The target was the UPF0125 protein KDM89_17975 from Betaproteobacteria.

Target sequence: MAELIQVEVCYALPEQVFRIPLTLASGSDLAAALQQSGIAEKANIKDIGAMPVGIFGKKKTPDTVLKDGDRIEIYRPLTADPMEARRRRAVKQNRKRGTM

Starting antibody Fv, with heavy (HC) and light (LC) chains each numbered sequentially: VH: QVQLVQSGAEVKKPGASVKVSCKASGYTYTHGRYNWMRQAPGQGLEWMGWIVTSNGATTYADKFQGRVTFTLDTSISTAYMELSRLRSDDTAVYYCARGSSELLNHMILAIWGQGTLVTVSS VL: DVVMTQSPLSLPVTLGQPASISCRSSQSLVLEETITYLHWYLQKPGQSPQLLIYEVSNRFSGVPDRFSGSGSGTDFTLKISRVEAEDVGVYYCMQTLHLPYTFGQGTKLEIK

Modelled complex:
Amino acid sequence: MAELIQVEVCYALPEQVFRIPLTLASGSDLAAALQQSGIAEKANIKDIGAMPVGIFGKKKTPDTVLKDGDRIEIYRPLTADPMEARRRRAVKQNRKRGTM
Amino acid sequence: QVQLVQSGAEVKKPGASVKVSCKASGYTYTHGRYNWMRQAPGQGLEWMGWIVTSNGATTYADKFQGRVTFTLDTSISTAYMELSRLRSDDTAVYYCARGSSELLNHMILAIWGQGTLVTVSS
Amino acid sequence: DVVMTQSPLSLPVTLGQPASISCRSSQSLVLEETITYLHWYLQKPGQSPQLLIYEVSNRFSGVPDRFSGSGSGTDFTLKISRVEAEDVGVYYCMQTLHLPYTFGQGTKLEIK
Repeated sequence: MAELIQVEVCYALPEQVFRIPLTLASGSDLAAALQQSGIAEKANIKDIGAMPVGIFGKKKTPDTVLKDGDRIEIYRPLTADPMEARRRRAVKQNRKRGTM
Repeated sequence: QVQLVQSGAEVKKPGASVKVSCKASGYTYTHGRYNWMRQAPGQGLEWMGWIVTSNGATTYADKFQGRVTFTLDTSISTAYMELSRLRSDDTAVYYCARGSSELLNHMILAIWGQGTLVTVSS
Repeated sequence: DVVMTQSPLSLPVTLGQPASISCRSSQSLVLEETITYLHWYLQKPGQSPQLLIYEVSNRFSGVPDRFSGSGSGTDFTLKISRVEAEDVGVYYCMQTLHLPYTFGQGTKLEIK
């Protein structure tokens, strides 16, 4: 009746991709999977609870109950450094002008 | 301080339904589950199921499947448990419970309502 | 269903003495040597249950350090190093690995 579930926690950085397969209790939620995966320690995530997450490309809440076969995806937050966001826009504009 | 405040005691006849409310007050954790348990007089605790706060998904223990319904009214931070076709052995104190914001595992039930006595008199 | 069996069901204890409560599950509660899905609750007279210990051995916030939990697999123990009057009540173990989630029958601790 109650069976264990197999899921995977994924987190992609520019230089490294974490893919962590997990066996979880039936009825586990997304938050439990993040904790059990150890991803915060492995990827040096300061506040895992604040990270946007999803399942198969759809954003989900931490209390989402998981199903067997779910792929949990941790997304990088939108730019956390306003100066970096400005630099990226400026570089993009300068490149566009340079090619003209 | 998070509290769960349940509706008052109810007396019902066999065959009727009862709907128990569980209102979260104070600063509330907006994610998690409302779990429902019951405890017959002089007996132990029995898990009945849960409803997920963010999306309303339900899981019912097989024993109650078909007789129990969990619902939410998120606008007033309130969960409901309705049990139908009541019988005398449904006489119990009914509890709602949630995890705390301190723990990521929502099945570690840190916050309990005060309980609602439902008496089914034959 | 996973059957949770507590022993003893009635536990009279002298104030200041240790107490020990056993809980056995009909199936293993350990998942991949990482998490064990066994929790302890206390229901004081006239009150709703309160969380004491989660995942075998972690004391919940505000729980005195005289409470400790141990065990593995199917055998678990809650210990109170020195029983105080406020410890009176019914103690329940609960498993959350297998649906439906189940509680032990309870152990009633009383001061003799």

All structures and outcomes described here were predicted by computation, and none was measured experimentally.

In step 1, LC Y37F seemed to hurt predicted binding relative to the starting design. In CDR-L1, the tyrosine had rested against target A25 and hydrogen-bonded to target Q36. Phenylalanine keeps the ring but lacks the hydroxyl needed for that bond, which may explain the decline, although the variant could not be placed reliably on the target. The starting design remained the incumbent.

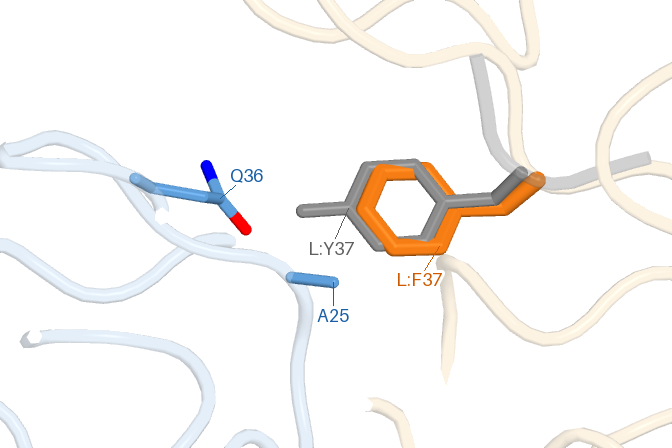
LC Y37F is shown near target A25 and Q36, with the old side chain in gray, the new one in orange and target residues in blue. The close-ups each come from a single predicted structure, whose polar contacts are dashed; the discussion ignores those that don't recur across predictions.

Benchmarked against the incumbent in step 2, HC R33V ranked lower for predicted binding. This CDR-H1 arginine had formed a salt bridge with target D29 and a hydrogen bond to the backbone of target G27. No dependable pose emerged for the variant, but a short, nonpolar valine can supply neither interaction, so their loss was the likely cause. The substitution was dropped.

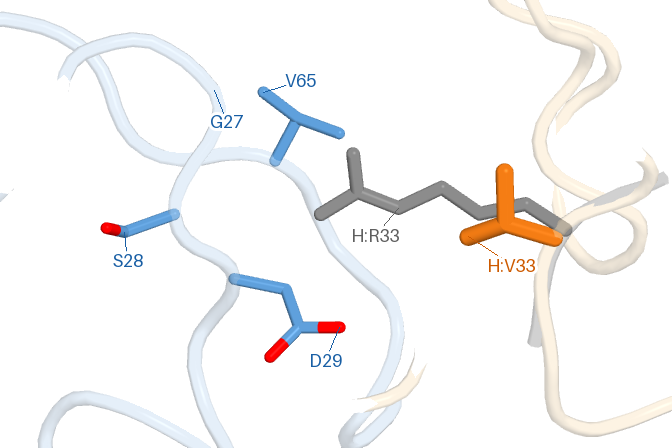
HC R33V is laid onto the earlier design's pose beside target G27, S28, D29 and V65.

Step 3 placed LC E32G on the binder, and computed binding went down. The glutamate, in CDR-L1, had both packed against and hydrogen-bonded to T23 on a target strand. Glycine removes the side chain and adds backbone flexibility, either of which could have weakened this contact. The variant's position on the target was too uncertain to tell, and the incumbent stood.

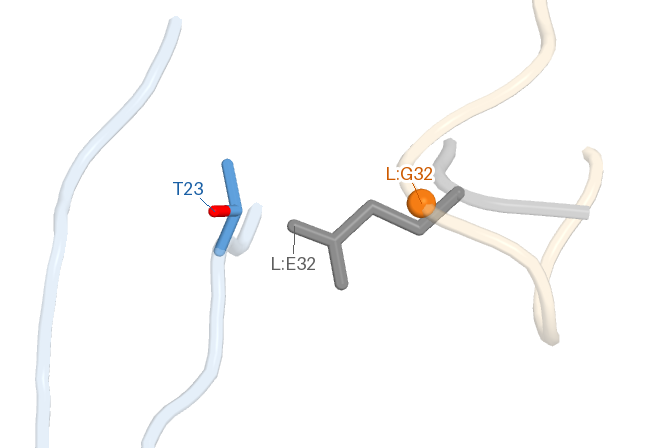
LC E32G is shown beside target T23.

Taken as a pair in step 4, LC E32N + LC L99F appeared to favor predicted binding. LC N32 hydrogen-bonded to the backbone of target T23, without the packing that glutamate had provided. In CDR-L3, LC L99 had only grazed target A2 and S26, whereas phenylalanine lay against target M1, S26 and G27. Elsewhere, LC L31 gained contact with target A25, and HC L104 lost contact with target A31.

A broad, flat ring plausibly covered the small residues of the target loop better than leucine, while the asparagine amide suited an exposed backbone group. Since the substitutions arrived together, neither could be credited separately. Both were carried forward in the new incumbent.

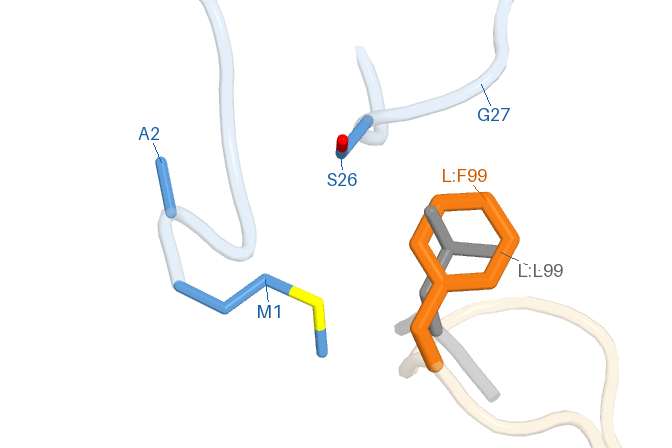
LC L99F is shown with target M1, A2, S26 and G27.

In step 5, LC I35V seemed not to matter for modelled binding. Isoleucine and valine at this CDR-L1 position both packed against Q36 on a target helix, and LC Y37 regained packing against target A25 in the variant. The two side chains are similarly branched and nonpolar, and the extra carbon of isoleucine apparently contributed little. The incumbent kept LC I35.

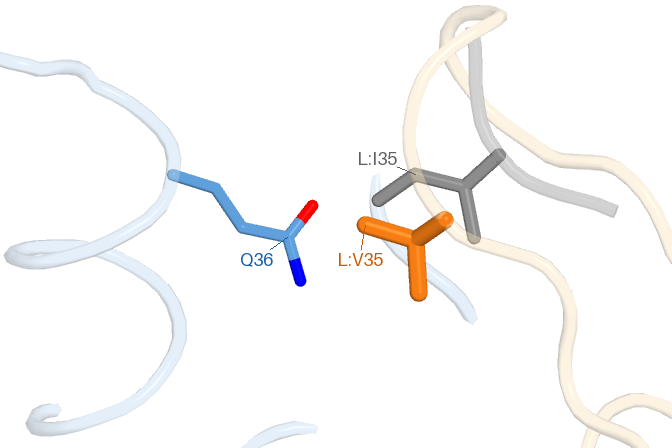
LC I35V is shown next to target Q36.

Compared with the incumbent, the step 6 variant, HC R33K + HC L104I, ranked lower for predicted binding. Lysine preserved the salt bridge with target D29 but lost the hydrogen bond to the target G27 backbone. In CDR-H3, isoleucine touched target A31 and Q35, where leucine had reached only Q35. The pose also shifted: HC H106 met target P62, LC N32 gained a hydrogen bond to target Q36, and LC F99 left target M1.

Lysine's amine may have been unable to span both target residues as arginine's wider guanidinium group did, but the effects of the two substitutions could not be separated. Neither was retained.

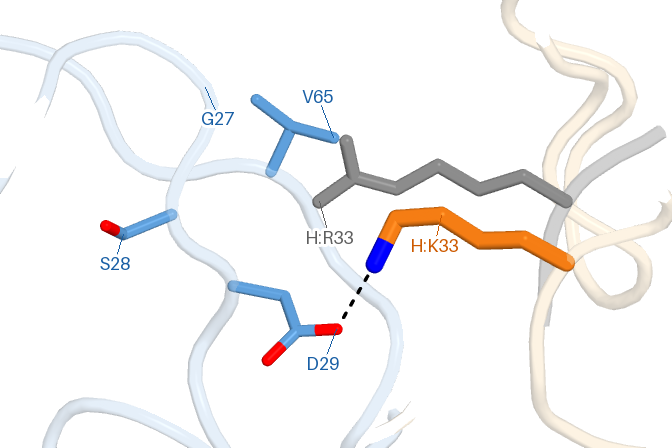
HC R33K is shown with target G27, S28, D29 and V65.

With LC F99R on the binder in step 7, predicted binding fell below that of the incumbent. Arginine formed a hydrogen bond to target S26 but gave up the ring's packing against target M1, S26 and G27. This suggested that covering the patch was worth more than a polar contact from a flexible, charged side chain, which is costly to remove from water. LC F99 stayed.

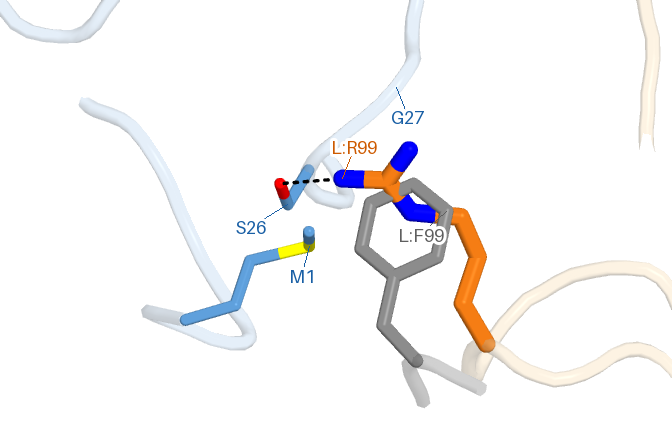
LC F99R is shown with target M1, S26 and G27.

Taken on its own in step 8, HC S54H appeared to strongly disfavor modelled binding. The CDR-H2 serine had hydrogen-bonded to target T61 and D63, packed against T61, and also bonded to D63 through its own backbone. Such a close fit probably left no room for an imidazole ring, though the variant gave no reliable pose in which to check this. It was rejected.

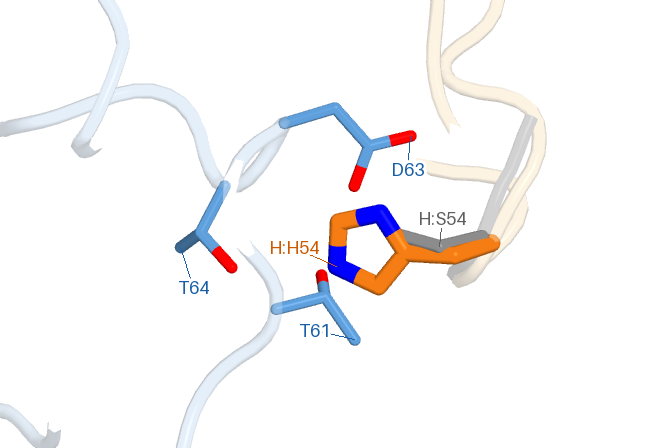
HC S54H is laid onto the earlier design's pose near target T61, D63 and T64.

In step 9, HC S54N seemed to hurt predicted binding severely, and the bound arrangement was again uncertain. Asparagine can donate and accept hydrogen bonds, but its amide is larger than a hydroxyl and reaches farther from the backbone. Polarity alone therefore seemed insufficient to reproduce serine's fit against target T61 and D63. The incumbent retained HC S54.

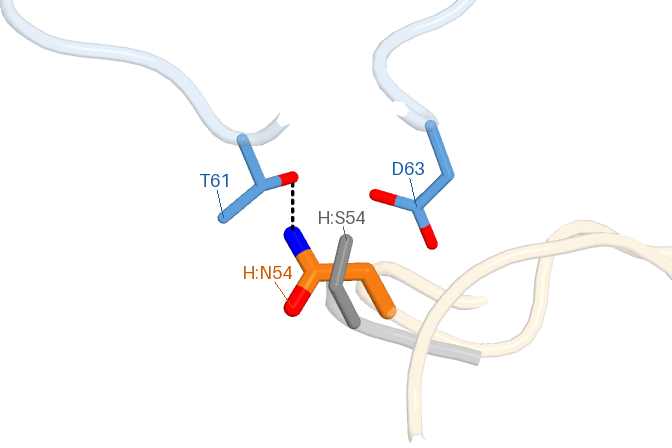
HC S54N is shown beside target T61 and D63.

Set against the incumbent in step 10, HC H31N ranked far lower for computed binding. The CDR-H1 histidine had lain along target T61, P62 and D63. Asparagine kept the packing against P62 and D63 and added a hydrogen bond to the D63 backbone, but no longer reached T61. LC F99 also lost contact with target M1. The added bond apparently did not make up for the missing ring, and the substitution was discarded.

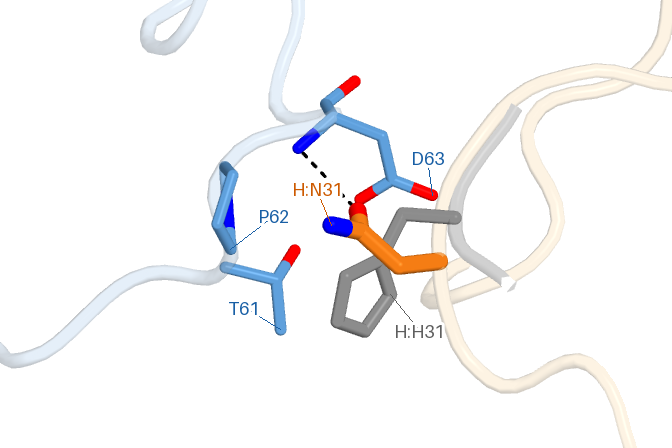
HC H31N is shown with target T61, P62 and D63.

Step 11 put HC H31V on the binder, and predicted binding was down relative to the incumbent. Valine contacted target P62 and D63 but missed T61, and LC F99 again parted from target M1. A polar and a nonpolar replacement had thus lost the same contacts, pointing to a need for size or flatness. The contacts did not explain why asparagine fared worse than valine. The incumbent was unchanged.

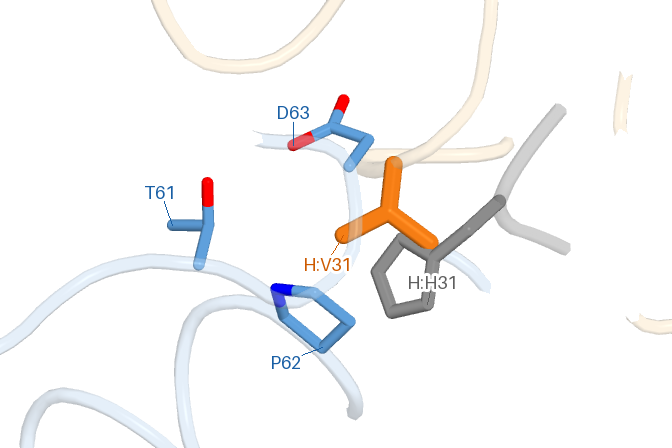
HC H31V is shown with target T61, P62 and D63.

Tested alone in step 12, LC Y37V appeared to disfavor predicted binding. In the incumbent, the tyrosine only brushed target A25 and Q36, and valine made no consistent contact at all. Nearby, LC L31 lost its packing against target L4 and LC N32 lost its bond to the target T23 backbone, although LC Y101 gained one to the target S26 backbone. Together with the phenylalanine result, this suggested that the whole tyrosine, hydroxyl included, helped to seat CDR-L1. Valine was not adopted.

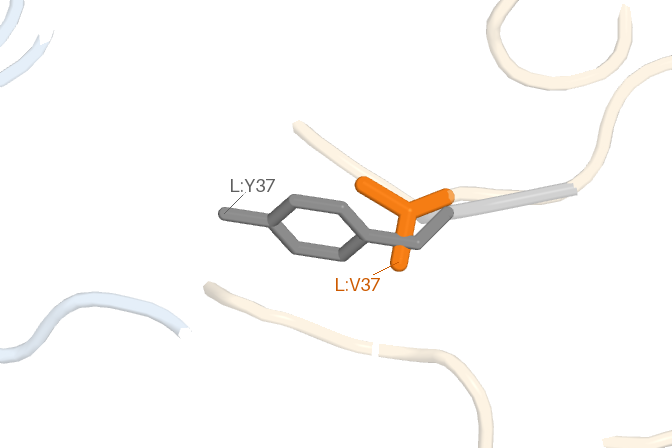
LC Y37V is shown with the old binder laid onto the new pose and no target residue close enough to be drawn.

In step 13, HC H31Y seemed to help predicted binding. Tyrosine maintained histidine's packing along target T61, P62 and D63, and HC T53 gained a hydrogen bond to target D63. Aromatic rings often stack well against proline, and the larger ring may have settled the heavy chain more snugly on this loop. That reading also fitted the declines with asparagine and valine. The variant became the incumbent.

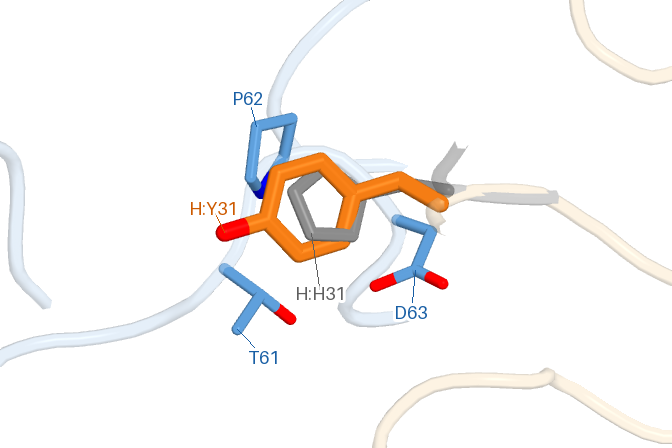
HC H31Y is shown with target T61, P62 and D63.

Benchmarked against that incumbent in step 14, HC R33H ranked far lower for modelled binding. Histidine touched and hydrogen-bonded to target D29, but the salt bridge and the bond to the target G27 backbone were gone. HC H106 picked up target P62 and LC I35 picked up target Q35, while LC L31 lost target A25. Being shorter and mostly uncharged at neutral pH, histidine probably lacked both the reach and the charge suited to this site. HC R33 was kept.

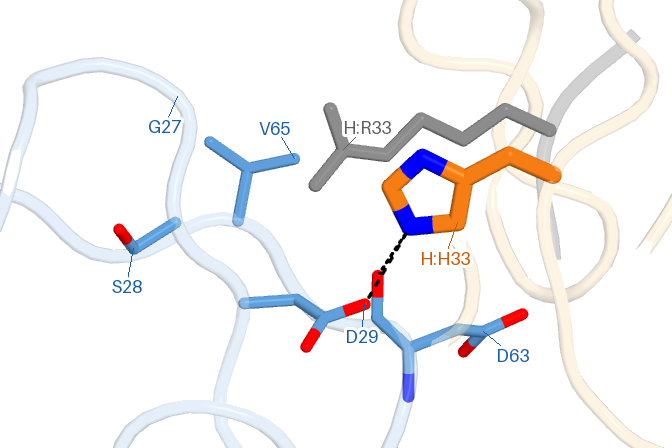
HC R33H is shown with target G27, S28, D29, D63 and V65.

With HC R33G + HC L104M on the binder in step 15, predicted binding dropped sharply, and no trustworthy pose was obtained. Glycine removed the side chain that had engaged target G27 and D29, while a more flexible methionine replaced the leucine against target Q35. The earlier results at HC position 33 made the loss of arginine the likelier cause, but a contribution from methionine could not be excluded. Both were set aside.

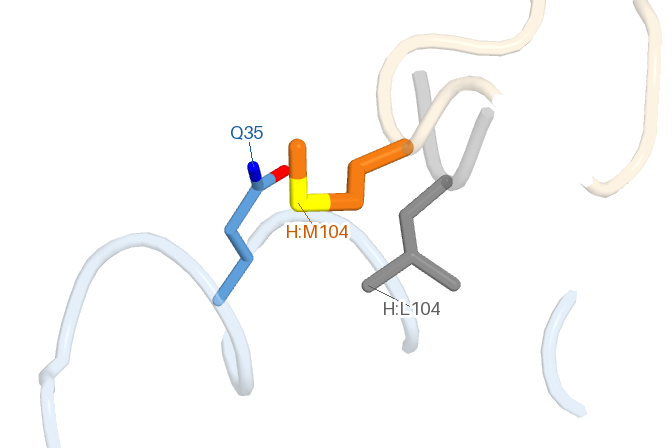
HC L104M is laid onto the earlier design's pose beside target Q35.

Taken on its own in step 16, LC H98F appeared to favor computed binding. The CDR-L3 histidine had made no persistent contact with the target, whereas phenylalanine packed against target E3. The more hydrophobic ring may have rested on the nonpolar stretch of the glutamate side chain, extending the interface along the target's N-terminus. The substitution was carried into the incumbent.

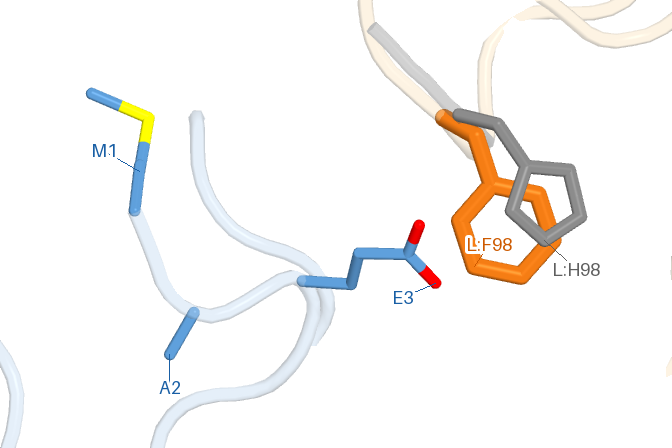
LC H98F is shown with target M1, A2 and E3.

In step 17, HC Y31P + HC S54A seemed to hurt predicted binding greatly, and the variant could not be positioned with confidence. Proline removed the ring that had covered target T61, P62 and D63 and may have distorted CDR-H1. Alanine removed the hydroxyl that had bonded to target T61 and D63. Both substitutions affected contacts with the same loop, so their shares of the decline were unresolved, and neither was kept.

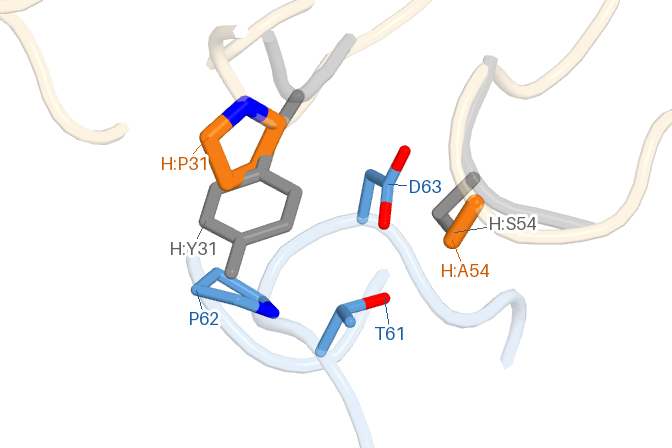
HC Y31P + HC S54A is shown with target T61, P62 and D63.

The best design overall was the incumbent from step 16, carrying HC H31Y + LC E32N + LC H98F + LC L99F. It ranked far above the starting design for predicted binding, and its interface was modelled with moderate confidence.

Final sequence: VH: QVQLVQSGAEVKKPGASVKVSCKASGYTYTYGRYNWMRQAPGQGLEWMGWIVTSNGATTYADKFQGRVTFTLDTSISTAYMELSRLRSDDTAVYYCARGSSELLNHMILAIWGQGTLVTVSS VL: DVVMTQSPLSLPVTLGQPASISCRSSQSLVLNETITYLHWYLQKPGQSPQLLIYEVSNRFSGVPDRFSGSGSGTDFTLKISRVEAEDVGVYYCMQTLFFPYTFGQGTKLEIK

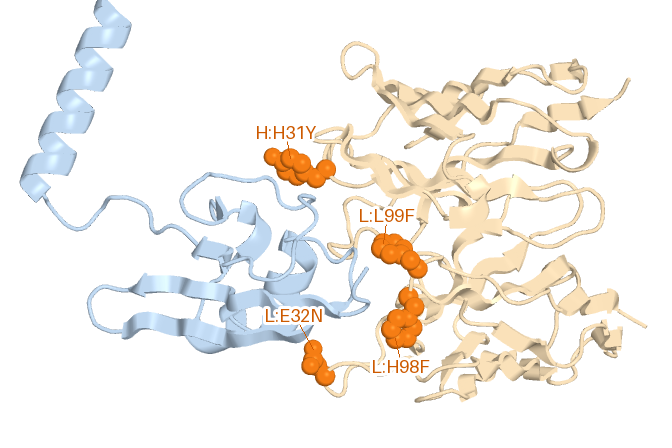
The final complex is shown with the target in pale blue, the binder in pale orange and the side chains that differ from the start as orange spheres.

On the heavy chain, the predictions favored a close fit to two target loops. Target T61 to D63 was best served by an aromatic ring at HC 31, with tyrosine preferred among the residues tried, and by the small hydroxyl of HC S54. Target G27 and D29 called for HC R33, which combined a backbone hydrogen bond with a salt bridge. HC G32, W50, V52 and H106 also contacted these loops but were never varied.

On the light chain, the predictions favored phenylalanines at LC 98 and 99, against target E3 and target S26 and G27 respectively, and tyrosine at LC 37 near target Q36. They also favored a side chain at LC 32 able to hydrogen-bond to target T23, although asparagine was tested only in a pair. The unvaried LC L31 supplied nonpolar packing against the target's strands, and LC 35 tolerated valine.

The changes to avoid, according to the predictions, were replacing HC R33, enlarging HC S54, removing the ring at HC 31 or the hydroxyl at LC 37, and introducing glycine at LC 32 or arginine at LC 99. Where an aromatic ring was exchanged for a new hydrogen bond, at HC 31 and LC 99, the predictions preferred the ring.